The starting design is a nanobody that sits against lipoprotein LpqN from Mycolicibacterium, making most of its contacts through its CDR1 and CDR3 loops. Structures and outcomes here are computed, with binding judged from predicted interfaces rather than measured.

Target: MPELTTAAAPIVLRNMSLQQGNYAPALTAVVGDSTNQKTPQLLLDGSYKALTKNRTNAQLKSQQNTVVCGYPALTLNYSVDAAPGGPTQTVTALVVAPTVGAKLYTVAVTSVTTQPNDPIYQRDSQAMLNGTQVLAPTQR

Starting nanobody: EVQLVESGGGLVQAGGSLGLSCSASGLSISLATNGWYRQAPGKQREFVARISPGGSIDYADTVKGRFTISRDNAKNTVYLQMNSLKPEDTAVYYCSSIDFLPLDYWGQGTLVTVSS

In silico complex, binder last:
């Protein structure tokens, strides 16, 4: 699992065996300093509101508050029409809001597909999302 | 609500410098790909610069060596330093962000006029 850091390049995994056209299922993990969002609750609420407020190209299907490694977290299931005329993408995002000292971070794992009913996709995405661990980095 | 607000535009003489800022609220720029685009009158909007969450930076060929994108994650602000300005740099400059969801956001733009 990726360690929690203050700056890191996104990790992207694609399953090219499920490619249709220019689209293949992908899982992306990002970590970033989000102290400017003030609290974990505001951070998580902001992600929910980004999908539901004043948007026509995204549709929230479900949400669930949860806890990952003792940190507050939110699971979001939604669809996104990322490009005009392109296929609808089905997304599951796990957003984790760890506080480490005075810093607030976002750890987000986002799984995207155009084939949400494919059983290989469902198995693999659930295994990766359920296995997500967030570990605080060692600070000097 | 996500907002991107540009500032720093204005009139500057050719060869001069100008710094643009994009203040973000409602999202954390550290988790987004942030960029600058510009649109001259009667022209299509064109890419200028972008910086990824991991810090990878890309520039349009027409601005390489003259423009620098940077960010301050603590202030949630993205910058574009523009040096050696030319009249063809005259445009409305727009800040953009693509977050991890991924959703895109745009600012309202700030006008830069470069006189000869």
């Amino acid at each position: 699992m990726p360690e929690l850091t203050t700056a890191a390049a996104p990790i992207v995994l694609r399953n090219m065996s499920l490619q249709q056209g220019n689209y293949a299922p992908a899982l992306t993990a990002v970590v970033g300093d989000s102290t400017n969002q003030k609290t974990p609750q505001l951070l998580l609420d902001g992600s929910y509101k980004a999908l539901t407020k004043n948007r026509t190209n995204a549709q929230l299907k479900s949400q669930q508050n949860t806890v990952v490694c003792g940190y507050p977290a939110l699971t979001l299931n939604y669809s996104v029409d990322a490009a005009p005329g392109g296929p609808t993408q089905t997304v599951t995002a796990l957003v984790v809001a760890p506080t480490v000292g005075a810093k607030l971070y976002t750890v987000a794992v986002t799984s995207v597909t155009t084939q949400p009913n494919d059983p290989i996709y469902q198995r693999d995405s659930q295994a990766m999302l359920n296995g997500t661990q967030v570990l605080a980095p060692t600070q000097r | 609500e996500v907002q991107l607000v540009e500032s720093g535009g204005g009139l500057v003489q050719a060869g001069g410098s100008l710094g643009l800022s994009c203040s973000a609220s409602g999202l954390s720029i550290s988790l987004a790909t942030n960029g600058w685009y510009r649109q001259a009158p009667g022209k299509q909007r064109e890419f200028v610069a972008r910086i990824s969450p991991g810090g990878s930076i890309d520039y349009a060929d027409t601005v390489k060596g003259r423009f620098t994108i940077s960010r301050d994650n603590a202030k949630n602000t993205v910058y574009l330093q523009m040096n050696s300005l030319k009249p063809e740099d005259t445009a409305v400059y727009y800040c953009s962000s693509i977050d991890f969801l991924p959703l895109d956001y745009w600012g309202q733009g700030t006008l830069v006029t470069v006189s000869s």

Numbering is sequential along each chain, not by an antibody scheme. The binder's L31 and F100 rest on a patch of target strands that includes V30 and T106, while its L101 and L103 meet target Y78 and helical A50 and L51. Binder S28, S30, N73 and N76 hydrogen-bond along the target's D33–N36 stretch, and binder D104 forms a salt bridge with target R55.

## Position 105

What does Y105G do at the end of CDR3? It is predicted to weaken binding greatly. The tyrosine only grazes target A50 and R55, yet the variant has no reliable pose. The ring may support the loop's shape, which flexible glycine could loosen.

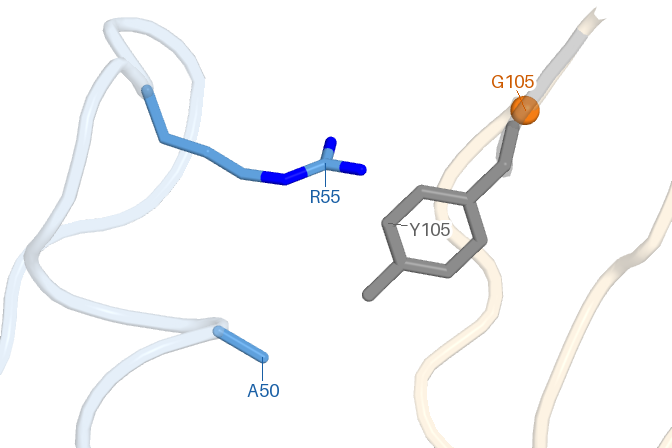
Y105G overlaid on the earlier pose near target A50 and R55, with the old side chain gray, the new one orange and target residues blue. Here and below, any dashes link polar atoms that lie close in one sampled model; the text follows the consensus of the predictions, so the two can differ.

## Position 101

How does L101F fare in CDR3? It is predicted to weaken binding. Phenylalanine keeps leucine's packing and backbone hydrogen bond with target Y78 and adds target S47, L51 and L76. However, binder L27 loses its backbone bond to target Q37, so the ring may shift the nanobody.

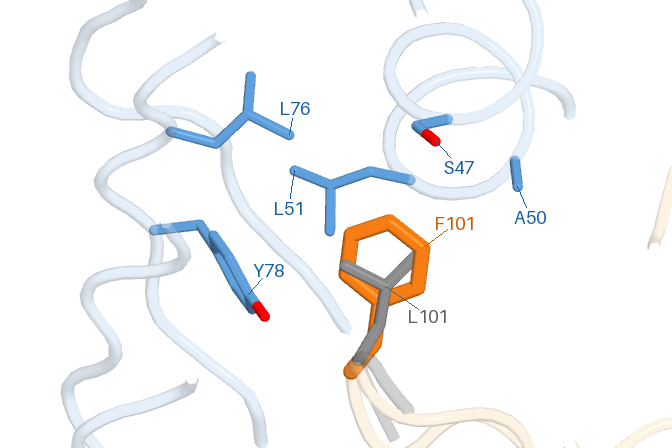
L101F with target S47, A50, L51, L76 and Y78.

## Position 54

Does G54I in CDR2 matter? It is predicted to be tolerated, leaving binding about the same. Glycine skims the target's A8–P10 loop, and isoleucine settles against A9, apparently too peripheral a contact to count.

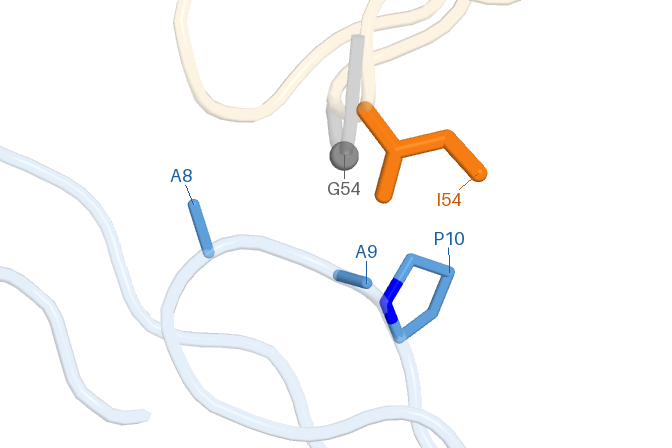
G54I beside target A8, A9 and P10.

## Position 27

What happens with L27W in CDR1? The mutation is predicted to be severely damaging. Leucine bonds to target Q37 through its backbone, whereas tryptophan leaves no dependable pose, perhaps because its large ring does not fit.

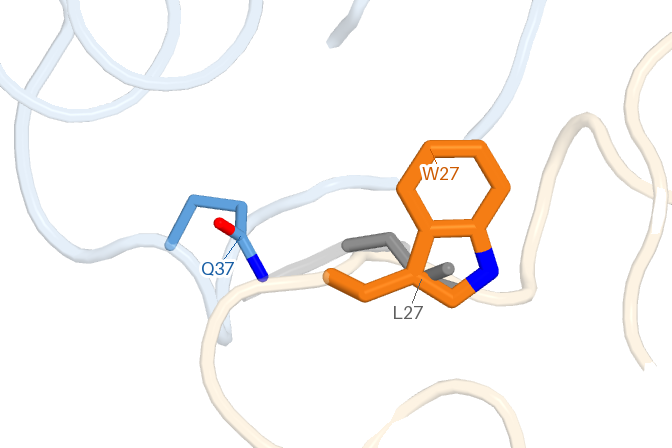
L27W overlaid on the earlier pose near target Q37.

## Position 27 again

And L27I? Predicted binding is essentially unchanged. Isoleucine, the same size as leucine, keeps the backbone bond to target Q37, while binder S28 trades its hydrogen bond to target N36 for one to the D33 backbone.

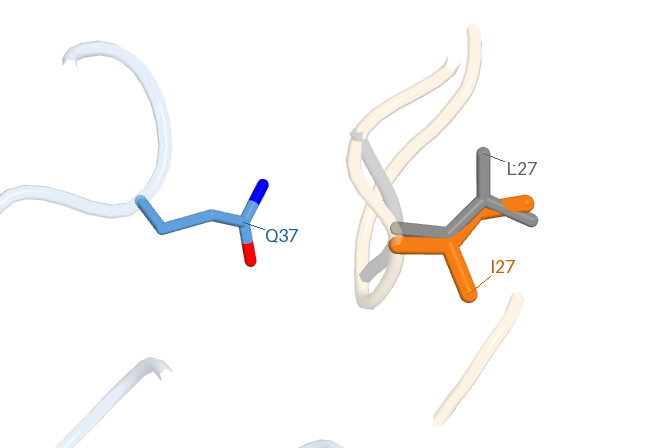
L27I with target Q37.

## Positions 26 and 103

What about G26S in CDR1 with L103Y in CDR3? The pair is predicted to destabilize the complex sharply, and no convincing pose emerges. G26 hardly meets target Q37, while L103 nestles against target A50, L51 and R55. Tyrosine may crowd that spot, though either mutation could be responsible.

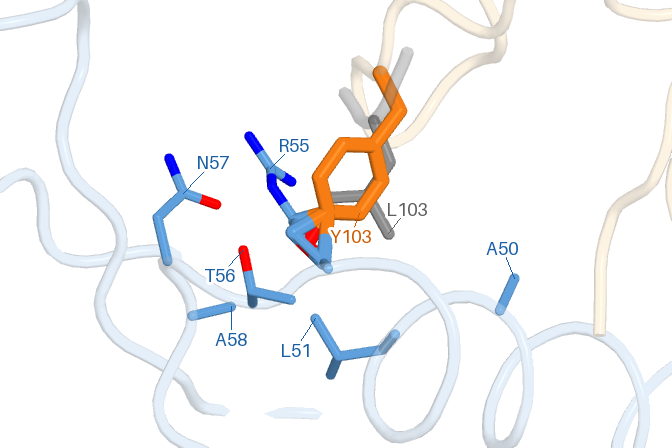
L103Y with target A50, L51, R55, T56, N57 and A58.

## Positions 28 and 31

How do S28T and L31K affect CDR1? They are predicted to weaken binding drastically, leaving the pose uncertain. S28 hydrogen-bonds to target S34 and N36, and L31 lies on target V30, V31, G32 and T106. A charge on that largely nonpolar patch is a plausible cause, but it is not tested alone.

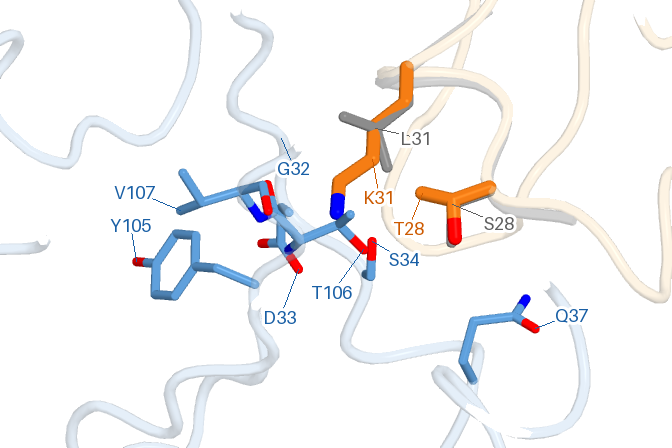
L31K and S28T overlaid on the earlier pose near target G32, D33, S34, Q37 and T106.

## Positions 27 and 100

What follows from L27E with F100Q in CDR3? Heavy damage to binding is predicted, with no trustworthy pose. Glutamine replaces a ring that covers target V30, V95, T106 and A108, probably a poor match for that surface. The new charge near target Q37 could also contribute.

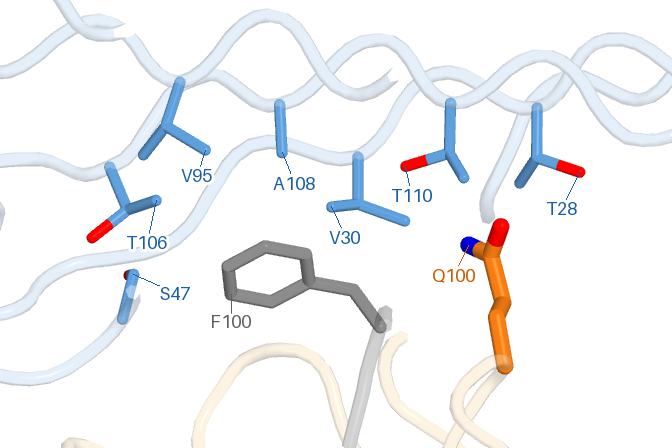
F100Q overlaid on the earlier pose near target V30, V95, T106 and A108.

## Positions 28 and 30

Do S28E and S30Q change anything? They are predicted to be tolerated, with no clear gain. E28 keeps serine's bond to target S34 and leans on Q37, though it no longer bonds to N36. Q30 preserves the bond to the target's D33 backbone. Binder L27 loses its bond to target Q37 and binder L31 leaves target V31 and G32, so this polar edge seems adaptable.

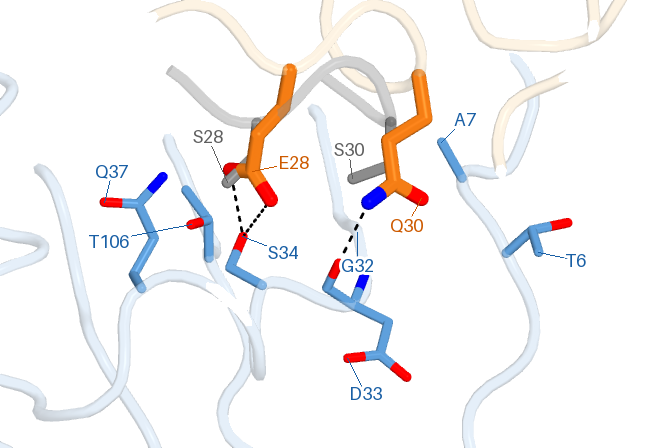
S28E and S30Q with target G32, D33, S34 and Q37.

## Positions 100 and 101

What is the effect of F100Y with L101N? The complex is predicted to be strongly destabilized, and its pose is unresolved. Both mutations add polar groups where nonpolar side chains meet target V30, V95 and Y78. Burying those groups may be costly, but their effects cannot be separated.

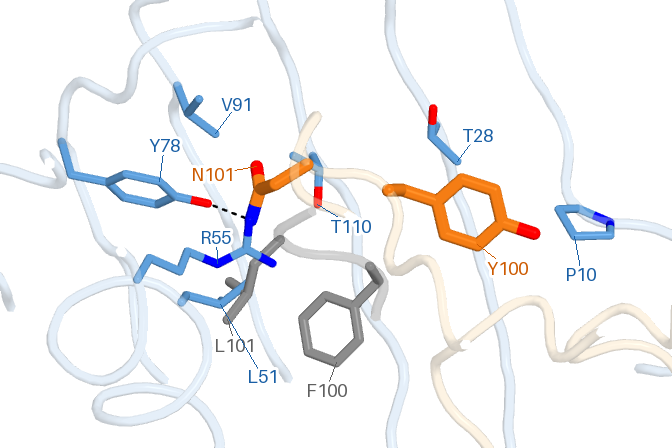
F100Y and L101N with target L51, Y78, V91 and T110.

## Position 103

What does L103Q do alone? It is predicted to weaken binding severely. Leucine's packing on target A50, L51 and R55 gives way to an unreliable pose. Glutamine is similar in size but polar, suggesting that this site needs a hydrophobic side chain.

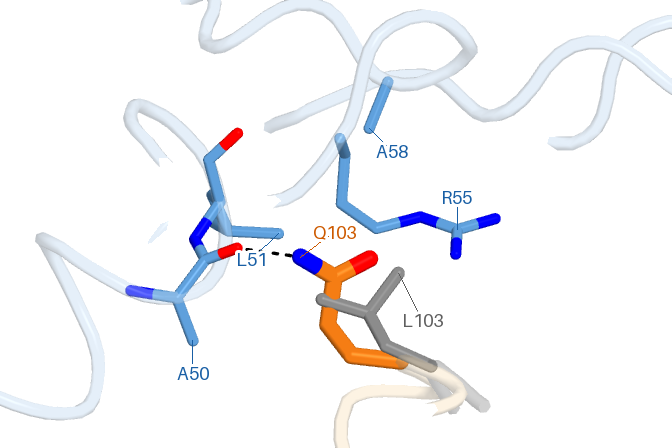
L103Q with target A50, L51, R55 and A58.

## Positions 101 and 103

How about L101I with L103W? This variant is predicted to be highly damaging and has no settled pose. Both residues remain hydrophobic, so altered shape may spoil the leucines' fit against target Y78, A50 and L51. Neither mutation can be singled out.

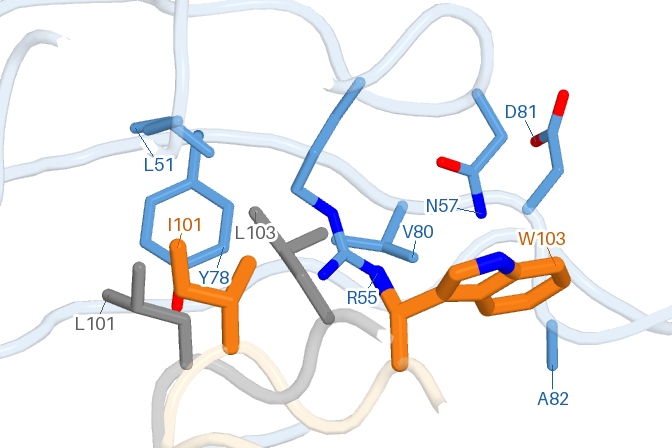
L101I and L103W with target L51, R55, Y78 and V80.

## Back to position 27

Where does L27Q lead? It is predicted to strengthen binding and becomes the best design so far. Glutamine only brushes target Q37 and A50, without leucine's backbone bond. Binder S28 gains a bond to the target's D33 backbone but loses those to S34 and N36. These contacts do not readily explain the gain.

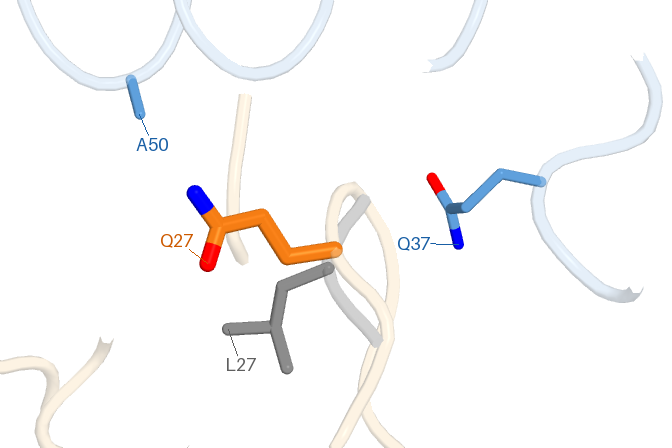
L27Q near target Q37 and A50.

## Positions 101 and 103 again

With Q27 in place, what do L101M and L103A do? Binding is predicted to weaken greatly, and no credible pose remains. Alanine probably leaves a gap over target A50 and L51, while flexible methionine may fit target Y78 less well than leucine. Either could matter.

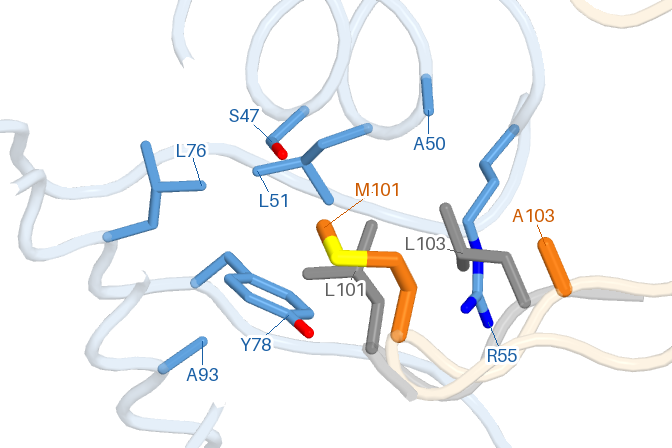
L101M and L103A with target A50, L51, R55 and Y78.

## Positions 53 and 104

What comes of P53Y in CDR2 with D104T in CDR3? Together they are predicted to stabilize the complex, and both are carried forward. In the Q27 design, proline only skirts target A8 and V30. Tyrosine lies across target A9, P10, V30 and V31 and hydrogen-bonds to the V31 backbone. T104 makes no steady contact, giving up aspartate's salt bridge and backbone bond to target R55, and binder F100 leaves target T106. The tyrosine plausibly outweighs these losses, though neither mutation is tested alone.

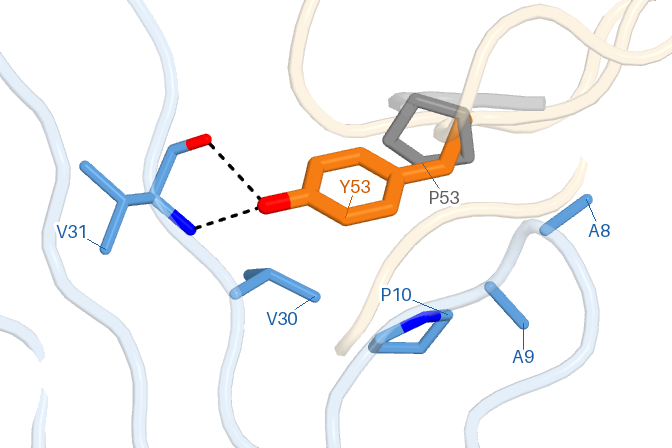
P53Y with target A8, A9, P10, V30 and V31.

## Positions 26 and 105

How does this design respond to G26S with Y105R? The pair is predicted to be very damaging. Position 26 still grazes target Q37, and position 105 target A50. Binder Q27 gains a backbone bond to target Q37, but binder E1 and L103 lose contact with target K53 and V80, respectively. R105 sits near target R55, so repulsion or loss of the ring's support may contribute, as may serine.

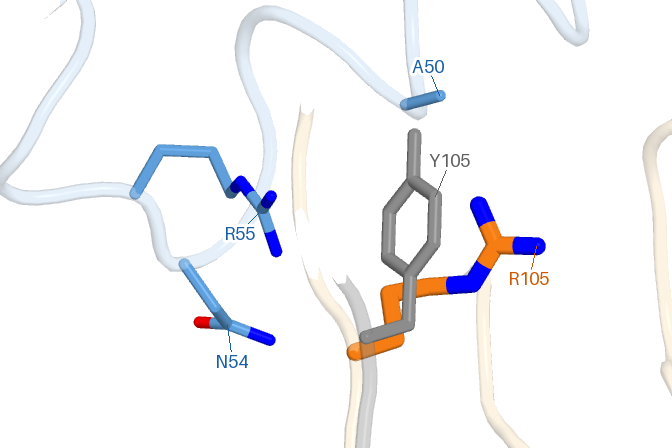
Y105R with target A50, N54 and R55.

## The resulting design

The best design overall carries L27Q, P53Y and D104T. It is predicted to bind far more strongly than the start, with a confidently modelled interface.

Final nanobody: EVQLVESGGGLVQAGGSLGLSCSASGQSISLATNGWYRQAPGKQREFVARISYGGSIDYADTVKGRFTISRDNAKNTVYLQMNSLKPEDTAVYYCSSIDFLPLTYWGQGTLVTVSS

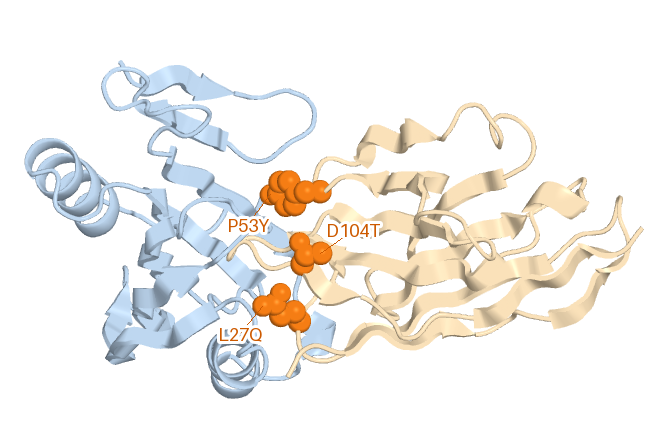
The final complex, with the target pale blue, the binder pale orange and the changed side chains as orange spheres.

## What LpqN wants from a binder

The predictions favor a hydrophobic core: binder F100 on target V30, V95 and A108, L31 on target V31, G32 and T106, and leucines at 101 and 103 against target A50, L51, Y78 and V80. Every variant altering these positions fares worse, though only L101F and L103Q are tested singly.

Around that core, they favor glutamine at binder position 27, and tyrosine at 53 against the target's A9–P10 loop and V30–V31 strand, paired with threonine at 104. The salt bridge to target R55 appears dispensable in that combination. Binder positions 28 and 30 accept longer polar side chains along target D33 and S34, while framework N73 and N76 retain their bonds to target N36.

The predictions argue against polar or reshaped core residues, tryptophan at binder position 27, and removing binder Y105 despite its faint contact. G26S appears only in damaging pairs, so its own effect remains uncertain.